Target, a transcriptional repressor from Bacillota: MERRMTRQRRLILDAVNSTTGHPTADMVYRMLQERGTGIGLATVYRNLNYLAEEGVIRKVTTPHSSDHFDGDTRPHYHAVCQSCGEVADVFLEPEGALIRRAEEACGYQLRSHEVIFYGLCKKCRDKINGGN

Starting binder, an antibody Fv: VH: QVQLTESGPGLVAPSQSLSITCTVSGFSLDDYIIHWVRQPPGKGLEWLVVIWADDDKDYNSALKSRLSISKDNSKSQVFLKMNSLQTDDTAMYYCARERGKFYWGQGTTLTVSS VL: DIELTQSPATLSVTPGDSVSLSCRASQSIGRGLHWYQQKSHESPRLLIKYASQILSGIPSRFSGSGSGTDFTLSINSVETEDFGMYFCQQALTTSSTFGGGTKLEIK

Computed backbone of the complex, before any changes:
């Protein structure tokens, strides 16, 4: 839910939604520079985080790379290419049985979960498998 | 309750100017985006103009020379003006608030006729 | 400016048929396309945002697909309440644009 949608914030949102990839803040900044907007990197970063906090976009955090931003907020999982760092959507329904099994295993009442798959994207898989 | 209500002259002669007011309630114009969109009878939607929460504006490029938009936050009103009206400007005129989707007013009919 | 071309202009079908409506953009808009339904004497209603994200309360027989320049709205097993006008809207830029519409009518 958006409280205030300024022109700059909408341009940043549109940049995230103009691609099927999961851009980093730097990639969004470059898109906006190429379009001649004059929006600074710090402004891009603040607005992306604001939009993610408001649930308008999703932030995908990985332990060893920059945050990626996803315009599709429907419940789903993600996959990260270990070779190039690309992030893709995995549209699987969240598994209720997994959560219940985890509660039985640890004794916690679990309120949420995220799943990130790690592997190779199609391009990197083909490059590595084709060369070896 | 979010409401948008358009009011305008209804009937205007060719070459004259249109002035339409959108009166809003249930939200602040400082926080939200207002669009104007028109629909000629039996035809599709034509986007006209947006006024952003920070008072910036973007216009339909084909109509930009004839359009202006302004707002008065103290009155909760947005004003659309269009000059040099012709018969093909006859349409239903809507204001709409955008918040991930458009919240539409009921519209007001403009007929441009001698 | 970005132009949107919808086809066909009119689509006549029998309830129970499955249909696809096309929207083509004059340049790439990524996923920046919305689909609206407008029934007679009503304001437009948003069905799908950003090409494929169906809104809460919209029947699951509606779906959207596409990216770049080619977009499709699909209705699986058309119901009598689905007849009316369908519009696409580009949301890549701050100056929104609508397509010319497709009329879905009973055969």
């Amino acid at each position: 839910m958006e409280r205030r949608m300024t022109r700059q914030r909408r341009l940043i949102l549109d940049a995230v939604n103009s691609t099927t990839g999961h851009p980093t803040a730097d990639m969004v900044y470059r898109m906006l520079q190429e379009r001649g907007t004059g929006i600074g990197l710090a402004t891009v970063y603040r607005n992306l985080n604001y939009l993610a906090e408001e649930g308008v976009i999703r932030k995908v955090t990985t332990p060893h790379s920059s945050d990626h931003f996803d315009g599709d907020t429907r419940p789903h999982y993600h996959a990260v290419c270990q070779s190039c760092g690309e992030v893709a959507d995995v549209f699987l329904e969240p598994e209720g049985a997994l959560i219940r099994r985890a509660e039985e295993a640890c004794g916690y009442q679990l309120r949420s979960h995220e799943v990130i798959f790690y592997g190779l994207c199609k391009k990197c898989r083909d490059k590595i498998n084709g060369g070896n | 309750q979010v409401q948008l209500t358009e009011s305008g002259p209804g009937l205007v002669a060719p070459s004259q100017s249109l002035s339409i007011t959108c009166t809003v309630s249930g939200f602040s114009l400082d926080d939200y985006i207002i669009h104007w969109v028109r629909q000629p009878p039996g035809k599709g939607l034509e986007w006209l103009v947006v006024i952003w929460a920070d008072d910036d504006k973007d216009y339909n490029s084909a109509l930009k020379s004839r359009l202006s938009i302004s707002k008065d936050n103290s009155k909760s009103q947005v004003f659309l003006k269009m000059n040099s009206l012709q018969t093909d400007d006859t349409a239903m005129y809507y204001c709409a608030r955008e918040r991930g989707k458009f919240y539409w007013g009921q519209g007001t009919t403009l007929t441009v006729s001698s | 400016d970005i132009e949107l071309t919808q086809s066909p202009a009119t689509l006549s079908v029998t309830p129970g048929d499955s249909v696809s409506l096309s929207c083509r953009a004059s340049q790439s808009i990524g996923r920046g396309l919305h689909w609206y339904q407008q029934k007679s004497h009503e304001s437009p209603r948003l069905l799908i945002k950003y090409a494929s994200q169906i809104l809460s309360g919209i029947p699951s027989r509606f779906s959207g697909s596409g990216s770049g320049t080619d977009f499709t709205l699909s209705i699986n097993s058309v119901e009598t309440e689905d007849f009316g006008m369908y519009f696409c809207q580009q949301a890549l830029t701050t100056s929104s644009t609508f397509g010319g519409g497709t009329k879905l009518e009973i055969k």

The site comprised the target's N-terminal loop (Arg3 to Thr6), the helix that follows (Arg7 to Ser18), and nearby residues including Thr20 and Gly71. Binder residues carry the prefix H: (heavy chain) or L: (light chain), and target residues carry none. Numbering is sequential along each chain and follows no antibody scheme. All structures and outcomes were computed, and none was confirmed by experiment.

In the starting model, H:Trp52 lay against Thr6, Arg7 and Arg10. H:Asp56 and H:Asp58 formed salt bridges with Arg7, and H:Glu98 formed one with Arg10. The light chain covered Leu11, Asn17, Ser18 and Thr20. Each variant was made from, and compared with, the best design so far, called the parent.

## Variant 1

The H:p.Arg99Phe/L:p.Arg31Asn change left the predicted hold on the target neither tighter nor looser. In CDR-H3, H:Arg99 had made no stable contact, whereas phenylalanine packed against Met5 and Val56. In CDR-L1, L:Arg31 had touched Thr20 and shared a backbone hydrogen bond with Asn17, while asparagine instead bonded to the Ser18 backbone. Gains and losses may have cancelled, and the parent was retained.

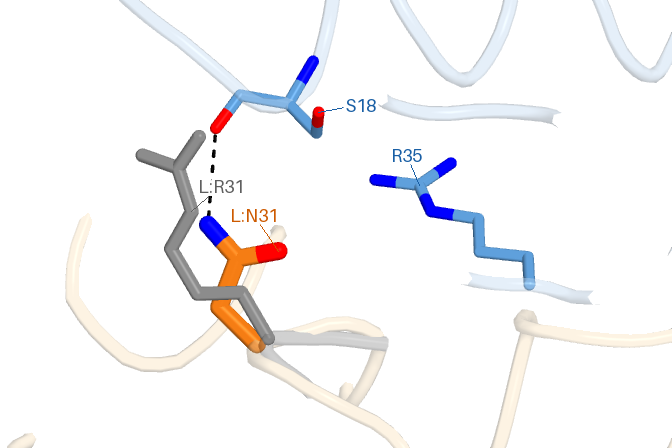
L:p.Arg31Asn near Ser18 and Arg35, with the old binder overlaid on the new pose (old side chain gray, new side chain orange, target residues blue). Only one of the repeated predictions is pictured each time, with dashes for its possible hydrogen bonds; the text goes by what most predictions agree on, which may be fewer bonds.

## Variant 2

After L:p.Gln53Arg, the binder was predicted to hold the target more tightly than the parent did. The CDR-L2 glutamine had hydrogen-bonded to the Gly71 backbone. Arginine packed against Asn17 and hydrogen-bonded to it, probably helped by its longer reach and its hydrogen-donating guanidinium group. As the only edit, it accounted for the gain, and this variant became the parent.

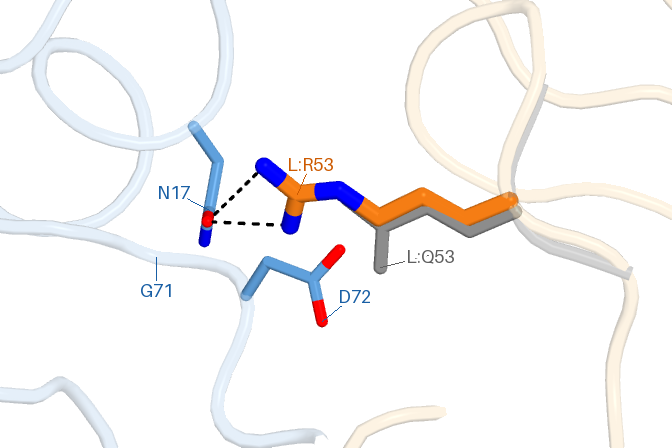
L:p.Gln53Arg with Asn17, Gly71 and Asp72, the old binder overlaid on the new pose.

## Variant 3

With L:p.Gly30Arg/L:p.Gly32Tyr introduced, predicted affinity fell. Both CDR-L1 glycines had only grazed Ser18. L:Tyr32 packed against Asp14, Ser18 and Arg35 and hydrogen-bonded to the latter two, while L:Arg30 brushed Met31, Glu34 and Arg35. However, L:Arg31 lost a backbone hydrogen bond that it made to Ser18 in the parent, and L:Leu92 lost contact with Arg35. The added bulk may have displaced more useful contacts than it created. Neither edit was kept.

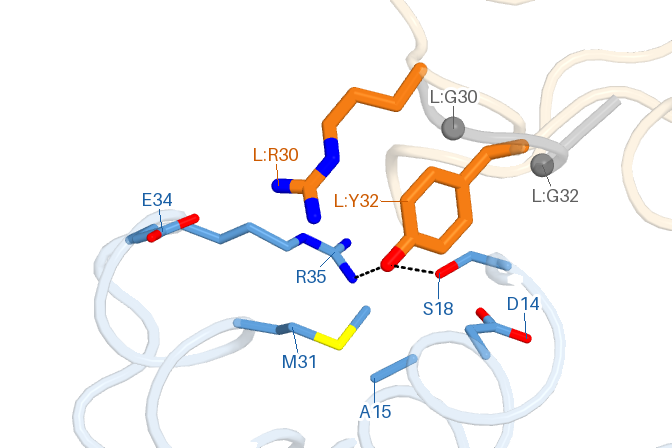
L:p.Gly30Arg/L:p.Gly32Tyr with Asp14, Ser18, Met31, Glu34 and Arg35.

## Variant 4

Against the parent, the H:p.Ile33Ala/H:p.Asp58Glu variant won on predicted affinity. In CDR-H1, isoleucine had packed against Met5, which alanine hardly reached. In CDR-H2, the longer glutamate kept the Arg7 salt bridge and also packed against that residue, although H:Asp56 no longer did. The backbones of H:Asp31 and H:Ala53 gained hydrogen bonds to the Met5 backbone, suggesting that a smaller residue at H:33 let the target loop settle closer. The two contributions could not be separated, and both edits were carried forward.

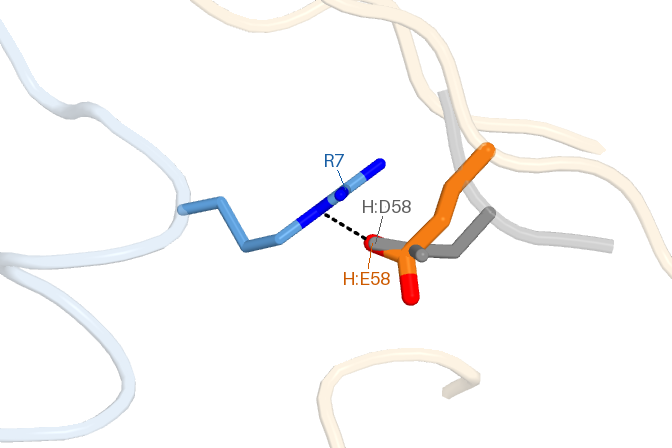
H:p.Asp58Glu beside Arg7.

## Variant 5

The H:p.Trp52Gln/H:p.Glu58Trp variant's predicted affinity decreased sharply. No reliable binding pose emerged, so the new contacts could not be assessed. In the parent, H:Trp52 had spanned Met5, Thr6, Arg7 and Arg10, and H:Glu58 had paired with Arg7. The edits thus removed both a broad aromatic surface and a complementary charge, and either loss could have mattered. The parent was retained.

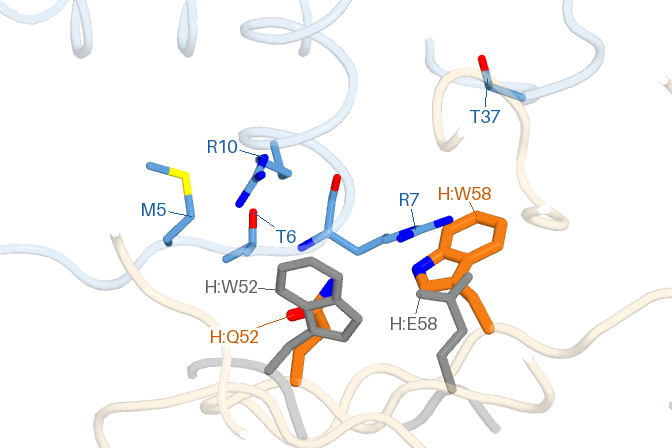
H:p.Trp52Gln/H:p.Glu58Trp with Met5, Thr6, Arg7, Arg10 and Thr37.

## Variant 6

In models of the complex, the L:p.Gly30Arg/L:p.Arg31Asn variant was predicted to bind less favorably than the parent. Replacing glycine with L:Arg30 put a positive charge near Arg35, where repulsion was plausible. L:Asn31 still touched Ser18 and bonded to the Asn17 backbone, but lacked the arginine's Thr20 contact and backbone bond to Ser18. Contacts from L:Tyr50 to Asp14, L:Arg53 to Gly71 and L:Leu92 to Arg35 were also lost. The edits were discarded.

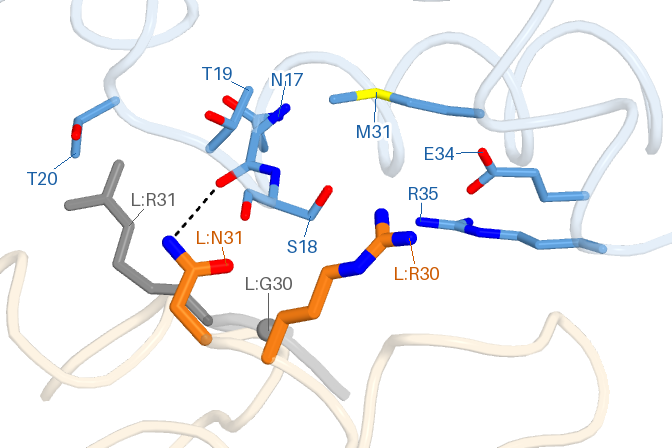
L:p.Gly30Arg/L:p.Arg31Asn with Asn17, Ser18, Thr20 and Arg35.

## Variant 7

The H:p.Glu98Asp/L:p.Gly32Tyr change loosened the predicted hold on the target. The shorter acid in CDR-H3 preserved both the packing and the salt bridge with Arg10. L:Tyr32 again reached much further than glycine, contacting Asp14, Ala15, Ser18 and Arg35. Meanwhile, L:Arg31 lost its Ser18 backbone bond and Thr20 contact, and L:Ser96 lost a hydrogen bond to Arg10. The resemblance to variant 3 suggested, without proving, that the tyrosine disturbed CDR-L1. The parent was retained.

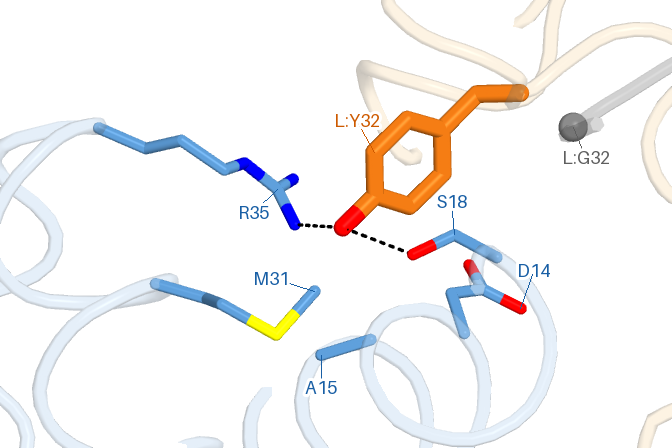
L:p.Gly32Tyr with Asp14, Ala15, Ser18, Met31 and Arg35.

## Variant 8

After H:p.Asp30Pro/H:p.Lys57Glu, the modelled binder held the target about as tightly as the parent did. Proline, like aspartate, made only marginal contact with Arg4. H:Lys57 had hydrogen-bonded to Arg7 through its backbone, whereas glutamate made no lasting contact. An extra acid near this basic site apparently offered little without a partner, and neither edit was kept.

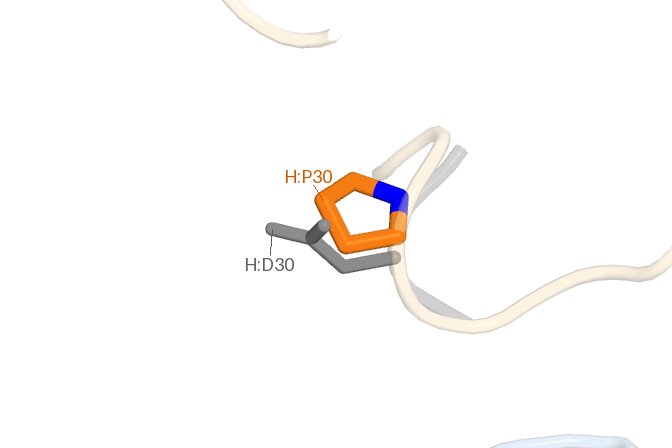
H:p.Asp30Pro, with no target residue near enough to be drawn.

## Variant 9

With L:p.Thr93Gly introduced, computed affinity fell. The CDR-L3 threonine had only skimmed Arg10, and glycine lay similarly lightly against Arg10, Leu11 and Asp14. The losses occurred elsewhere: the neighboring L:Leu92 gave up its backbone hydrogen bond to Arg35, and packing of L:Tyr50 on Asp14 and H:Glu58 on Arg7 disappeared. The branched threonine may have held the loop in a shape that flexible glycine could not maintain. The edit was discarded.

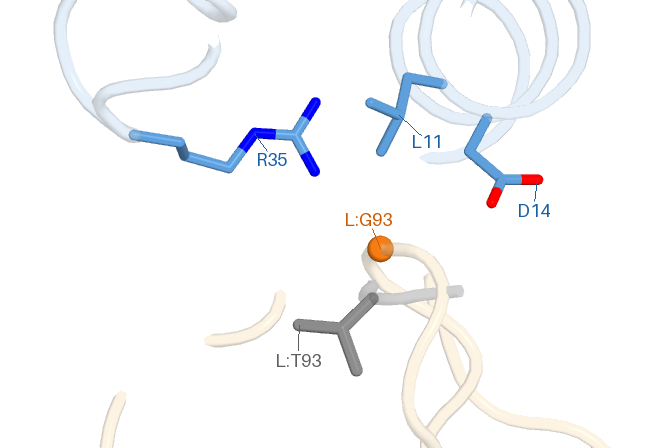
L:p.Thr93Gly with Leu11, Asp14 and Arg35.

## Variant 10

Against the parent, the H:p.Glu98Trp/H:p.Gly100Val variant lost on predicted affinity. Tryptophan replaced the Arg10 salt bridge and packing with only a hydrogen bond from its backbone. H:Gly100 had grazed Met5 and Leu13, and valine merely grazed Val56. L:Ser96 also lost its hydrogen bond to Arg10. Removing the counter-charge for Arg10 was a likely cost, though added bulk in CDR-H3 may have contributed. The parent was retained.

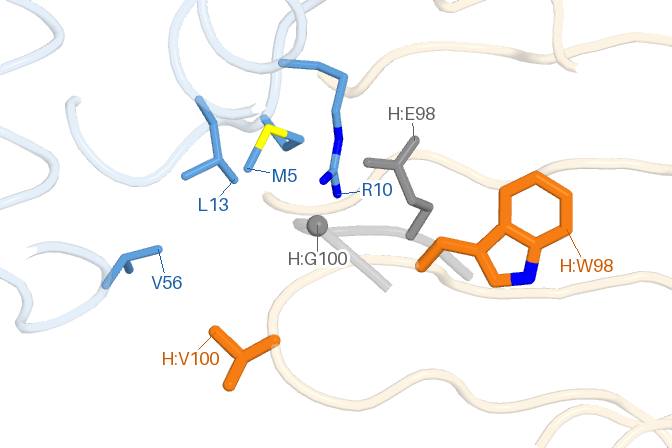
H:p.Glu98Trp/H:p.Gly100Val with Met5, Arg10, Leu13 and Val56.

## Variant 11

The H:p.Trp52Asp/L:p.Arg53Asn variant's predicted affinity decreased steeply, and the binder could not be placed with confidence. Besides the tryptophan, the edits removed L:Arg53, which in this parent touched Asn17, Gly71 and Asp72 and hydrogen-bonded to Asn17 and the Gly71 backbone. Together with variant 5, this suggested that the indole ring anchored the complex, although it was never replaced alone. Neither edit was kept.

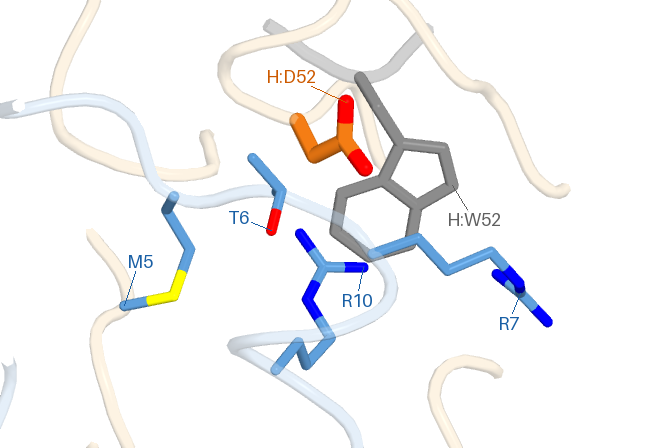
H:p.Trp52Asp with Met5, Thr6, Arg7 and Arg10.

## Variant 12

In simulations, the H:p.Ala33Ser/L:p.Arg53Lys variant was predicted to bind less favorably than the parent. Serine, like alanine, scarcely touched Met5. Lysine kept the hydrogen bonds to Asn17 and Gly71 but lost the packing against Asn17, Gly71 and Asp72. CDR-L3 contacts to Arg35 and Arg10 also lapsed. The flat guanidinium group may have supplied a surface that charge alone could not replace, although the serine may have shared the cost. The parent was retained.

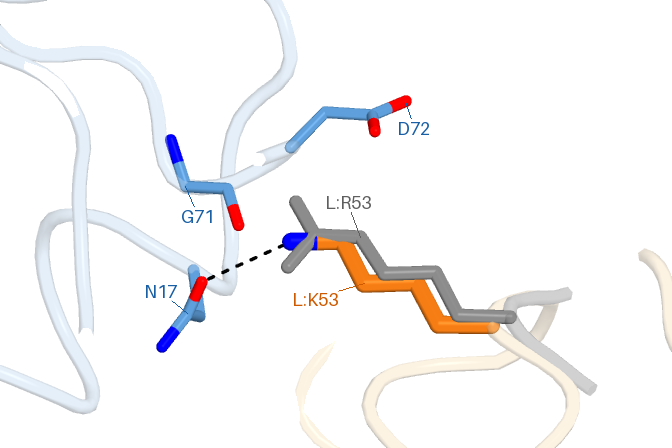
L:p.Arg53Lys with Asn17, Gly71 and Asp72.

## Variant 13

The H:p.Asp30Gln/H:p.Ala33Tyr change made the predicted hold on the target far looser. Position H:30 remained at the fringe of Arg4. Unlike alanine, H:Tyr33 packed against Met5 and hydrogen-bonded to Arg10. Yet H:Ala53 lost its packing and backbone bond with Met5, and H:Asp54 lost contact with Thr6. The large ring probably wedged the target loop away from CDR-H2. The edits were discarded.

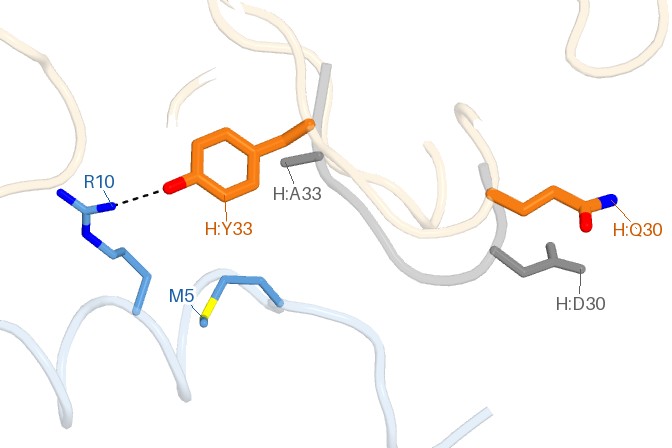
H:p.Asp30Gln/H:p.Ala33Tyr with Met5 and Arg10.

## Variant 14

After H:p.Asp56Thr/L:p.Gly30Phe, the binder was expected to hold the target about as tightly as the parent did. Threonine gave up the aspartate's salt bridge to Arg7, while phenylalanine packed against Ser18 and Arg35 where glycine had contributed little. L:Leu92 lost its bond to Arg35, and L:Thr94 its contact with Arg10. The new packing may have offset these losses, or H:Glu58 may have sufficed for Arg7. The parent was retained.

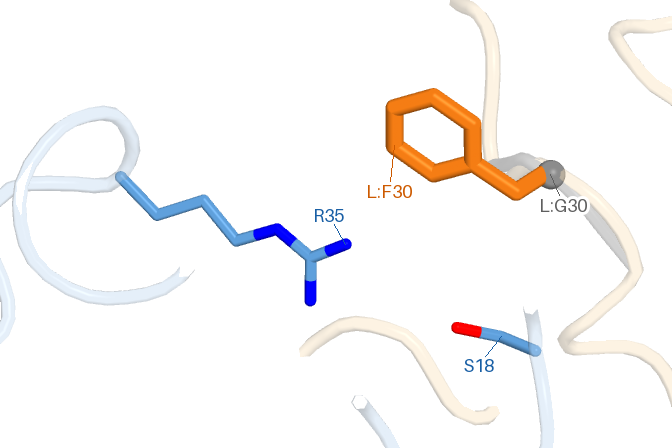
L:p.Gly30Phe with Ser18 and Arg35.

## Variant 15

With H:p.Ala33Ile/H:p.Asp54Tyr introduced, predicted affinity fell markedly. The restored isoleucine made no more contact with Met5 than alanine had. H:Tyr54 kept the aspartate's Thr6 contact and added Arg4, and H:Asp31 gained a salt bridge to Arg4. However, both H:Asp31 and H:Ala53 lost their backbone bonds to Met5. As in variant 13, bulk beside the target loop appeared to prevent close backbone pairing, though either edit could have been responsible. Neither was kept.

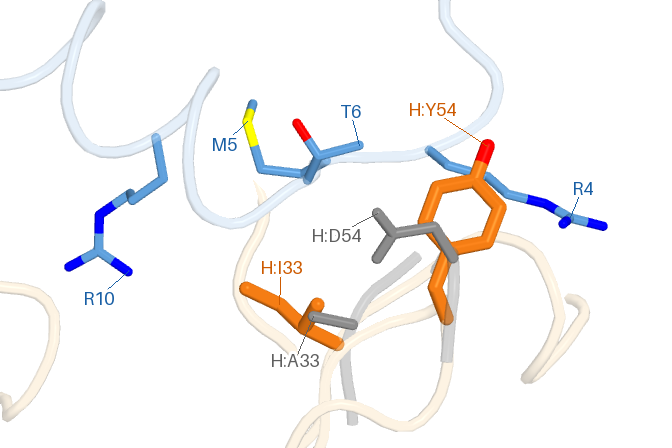
H:p.Ala33Ile/H:p.Asp54Tyr with Arg4, Met5, Thr6 and Arg10.

## Variant 16

Against the parent, the H:p.Tyr32Asp/H:p.Glu98Asp variant won on predicted affinity. Position H:32 touched Met5 only lightly before and after, and H:Asp98 maintained the salt bridge and packing with Arg10. The H:Gly100 backbone gained a hydrogen bond to Arg10, while L:Ser96 lost its own and H:Arg99 stopped packing against Met5. These contacts did not clearly explain the gain, although added negative charge may have suited the arginine-rich site. H:p.Glu98Asp had also appeared in variant 7, so it did not ensure a benefit. Both edits were carried forward.

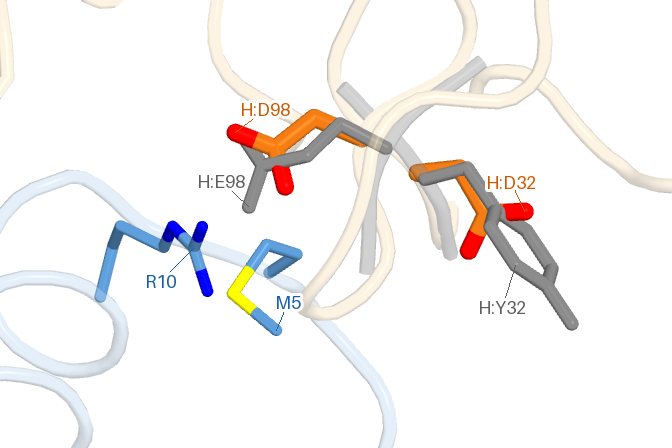
H:p.Tyr32Asp/H:p.Glu98Asp with Met5 and Arg10.

## Final design and site preferences

Variant 16 was the best design overall: VH: QVQLTESGPGLVAPSQSLSITCTVSGFSLDDDAIHWVRQPPGKGLEWLVVIWADDDKEYNSALKSRLSISKDNSKSQVFLKMNSLQTDDTAMYYCARDRGKFYWGQGTTLTVSS VL: DIELTQSPATLSVTPGDSVSLSCRASQSIGRGLHWYQQKSHESPRLLIKYASRILSGIPSRFSGSGSGTDFTLSINSVETEDFGMYFCQQALTTSSTFGGGTKLEIK

It carried H:p.Tyr32Asp/H:p.Ile33Ala/H:p.Asp58Glu/H:p.Glu98Asp/L:p.Gln53Arg. Its predicted binding was far better than that of the starting design, and its interface was modelled with moderate confidence.

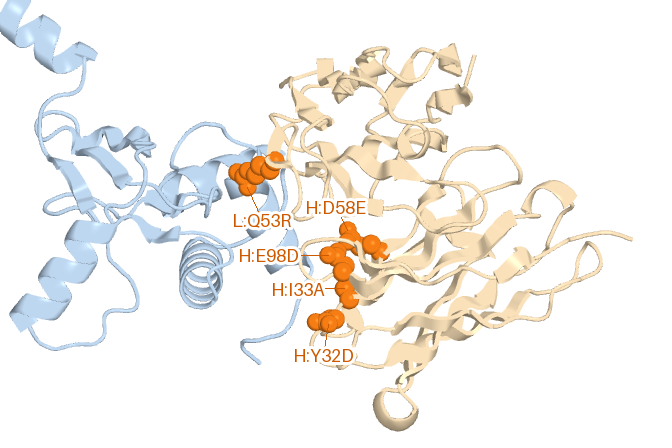
The whole final complex, with the target pale blue, the binder pale orange and side chains that differ from the start shown as orange spheres.

The predictions favored a heavy chain that fitted closely against the target's N-terminal segment. This meant tryptophan at H:52 across Met5 to Arg10, and alanine at H:33, apparently leaving room for H:Asp31 and H:Ala53 to pair with the Met5 backbone. Acids suited the target's arginines, with H:Asp31 facing Arg3, H:Glu58 facing Arg7 and H:Asp98 facing Arg10. On the light chain, the predictions favored arginine at L:53 against Asn17 and Gly71, threonine over glycine at L:93, and an undisturbed L:Arg31 backbone beside Ser18.

Designs fared worse in the models when they lost H:Trp52 or the acid at H:98, or carried large residues at H:33 or H:54, tyrosine at L:32, or arginine at L:30 near Arg35. Most of these edits were tested in pairs, so their individual costs remained inferences. The recurring pattern to avoid was a bulky side chain that gained contacts of its own while existing backbone hydrogen bonds were lost.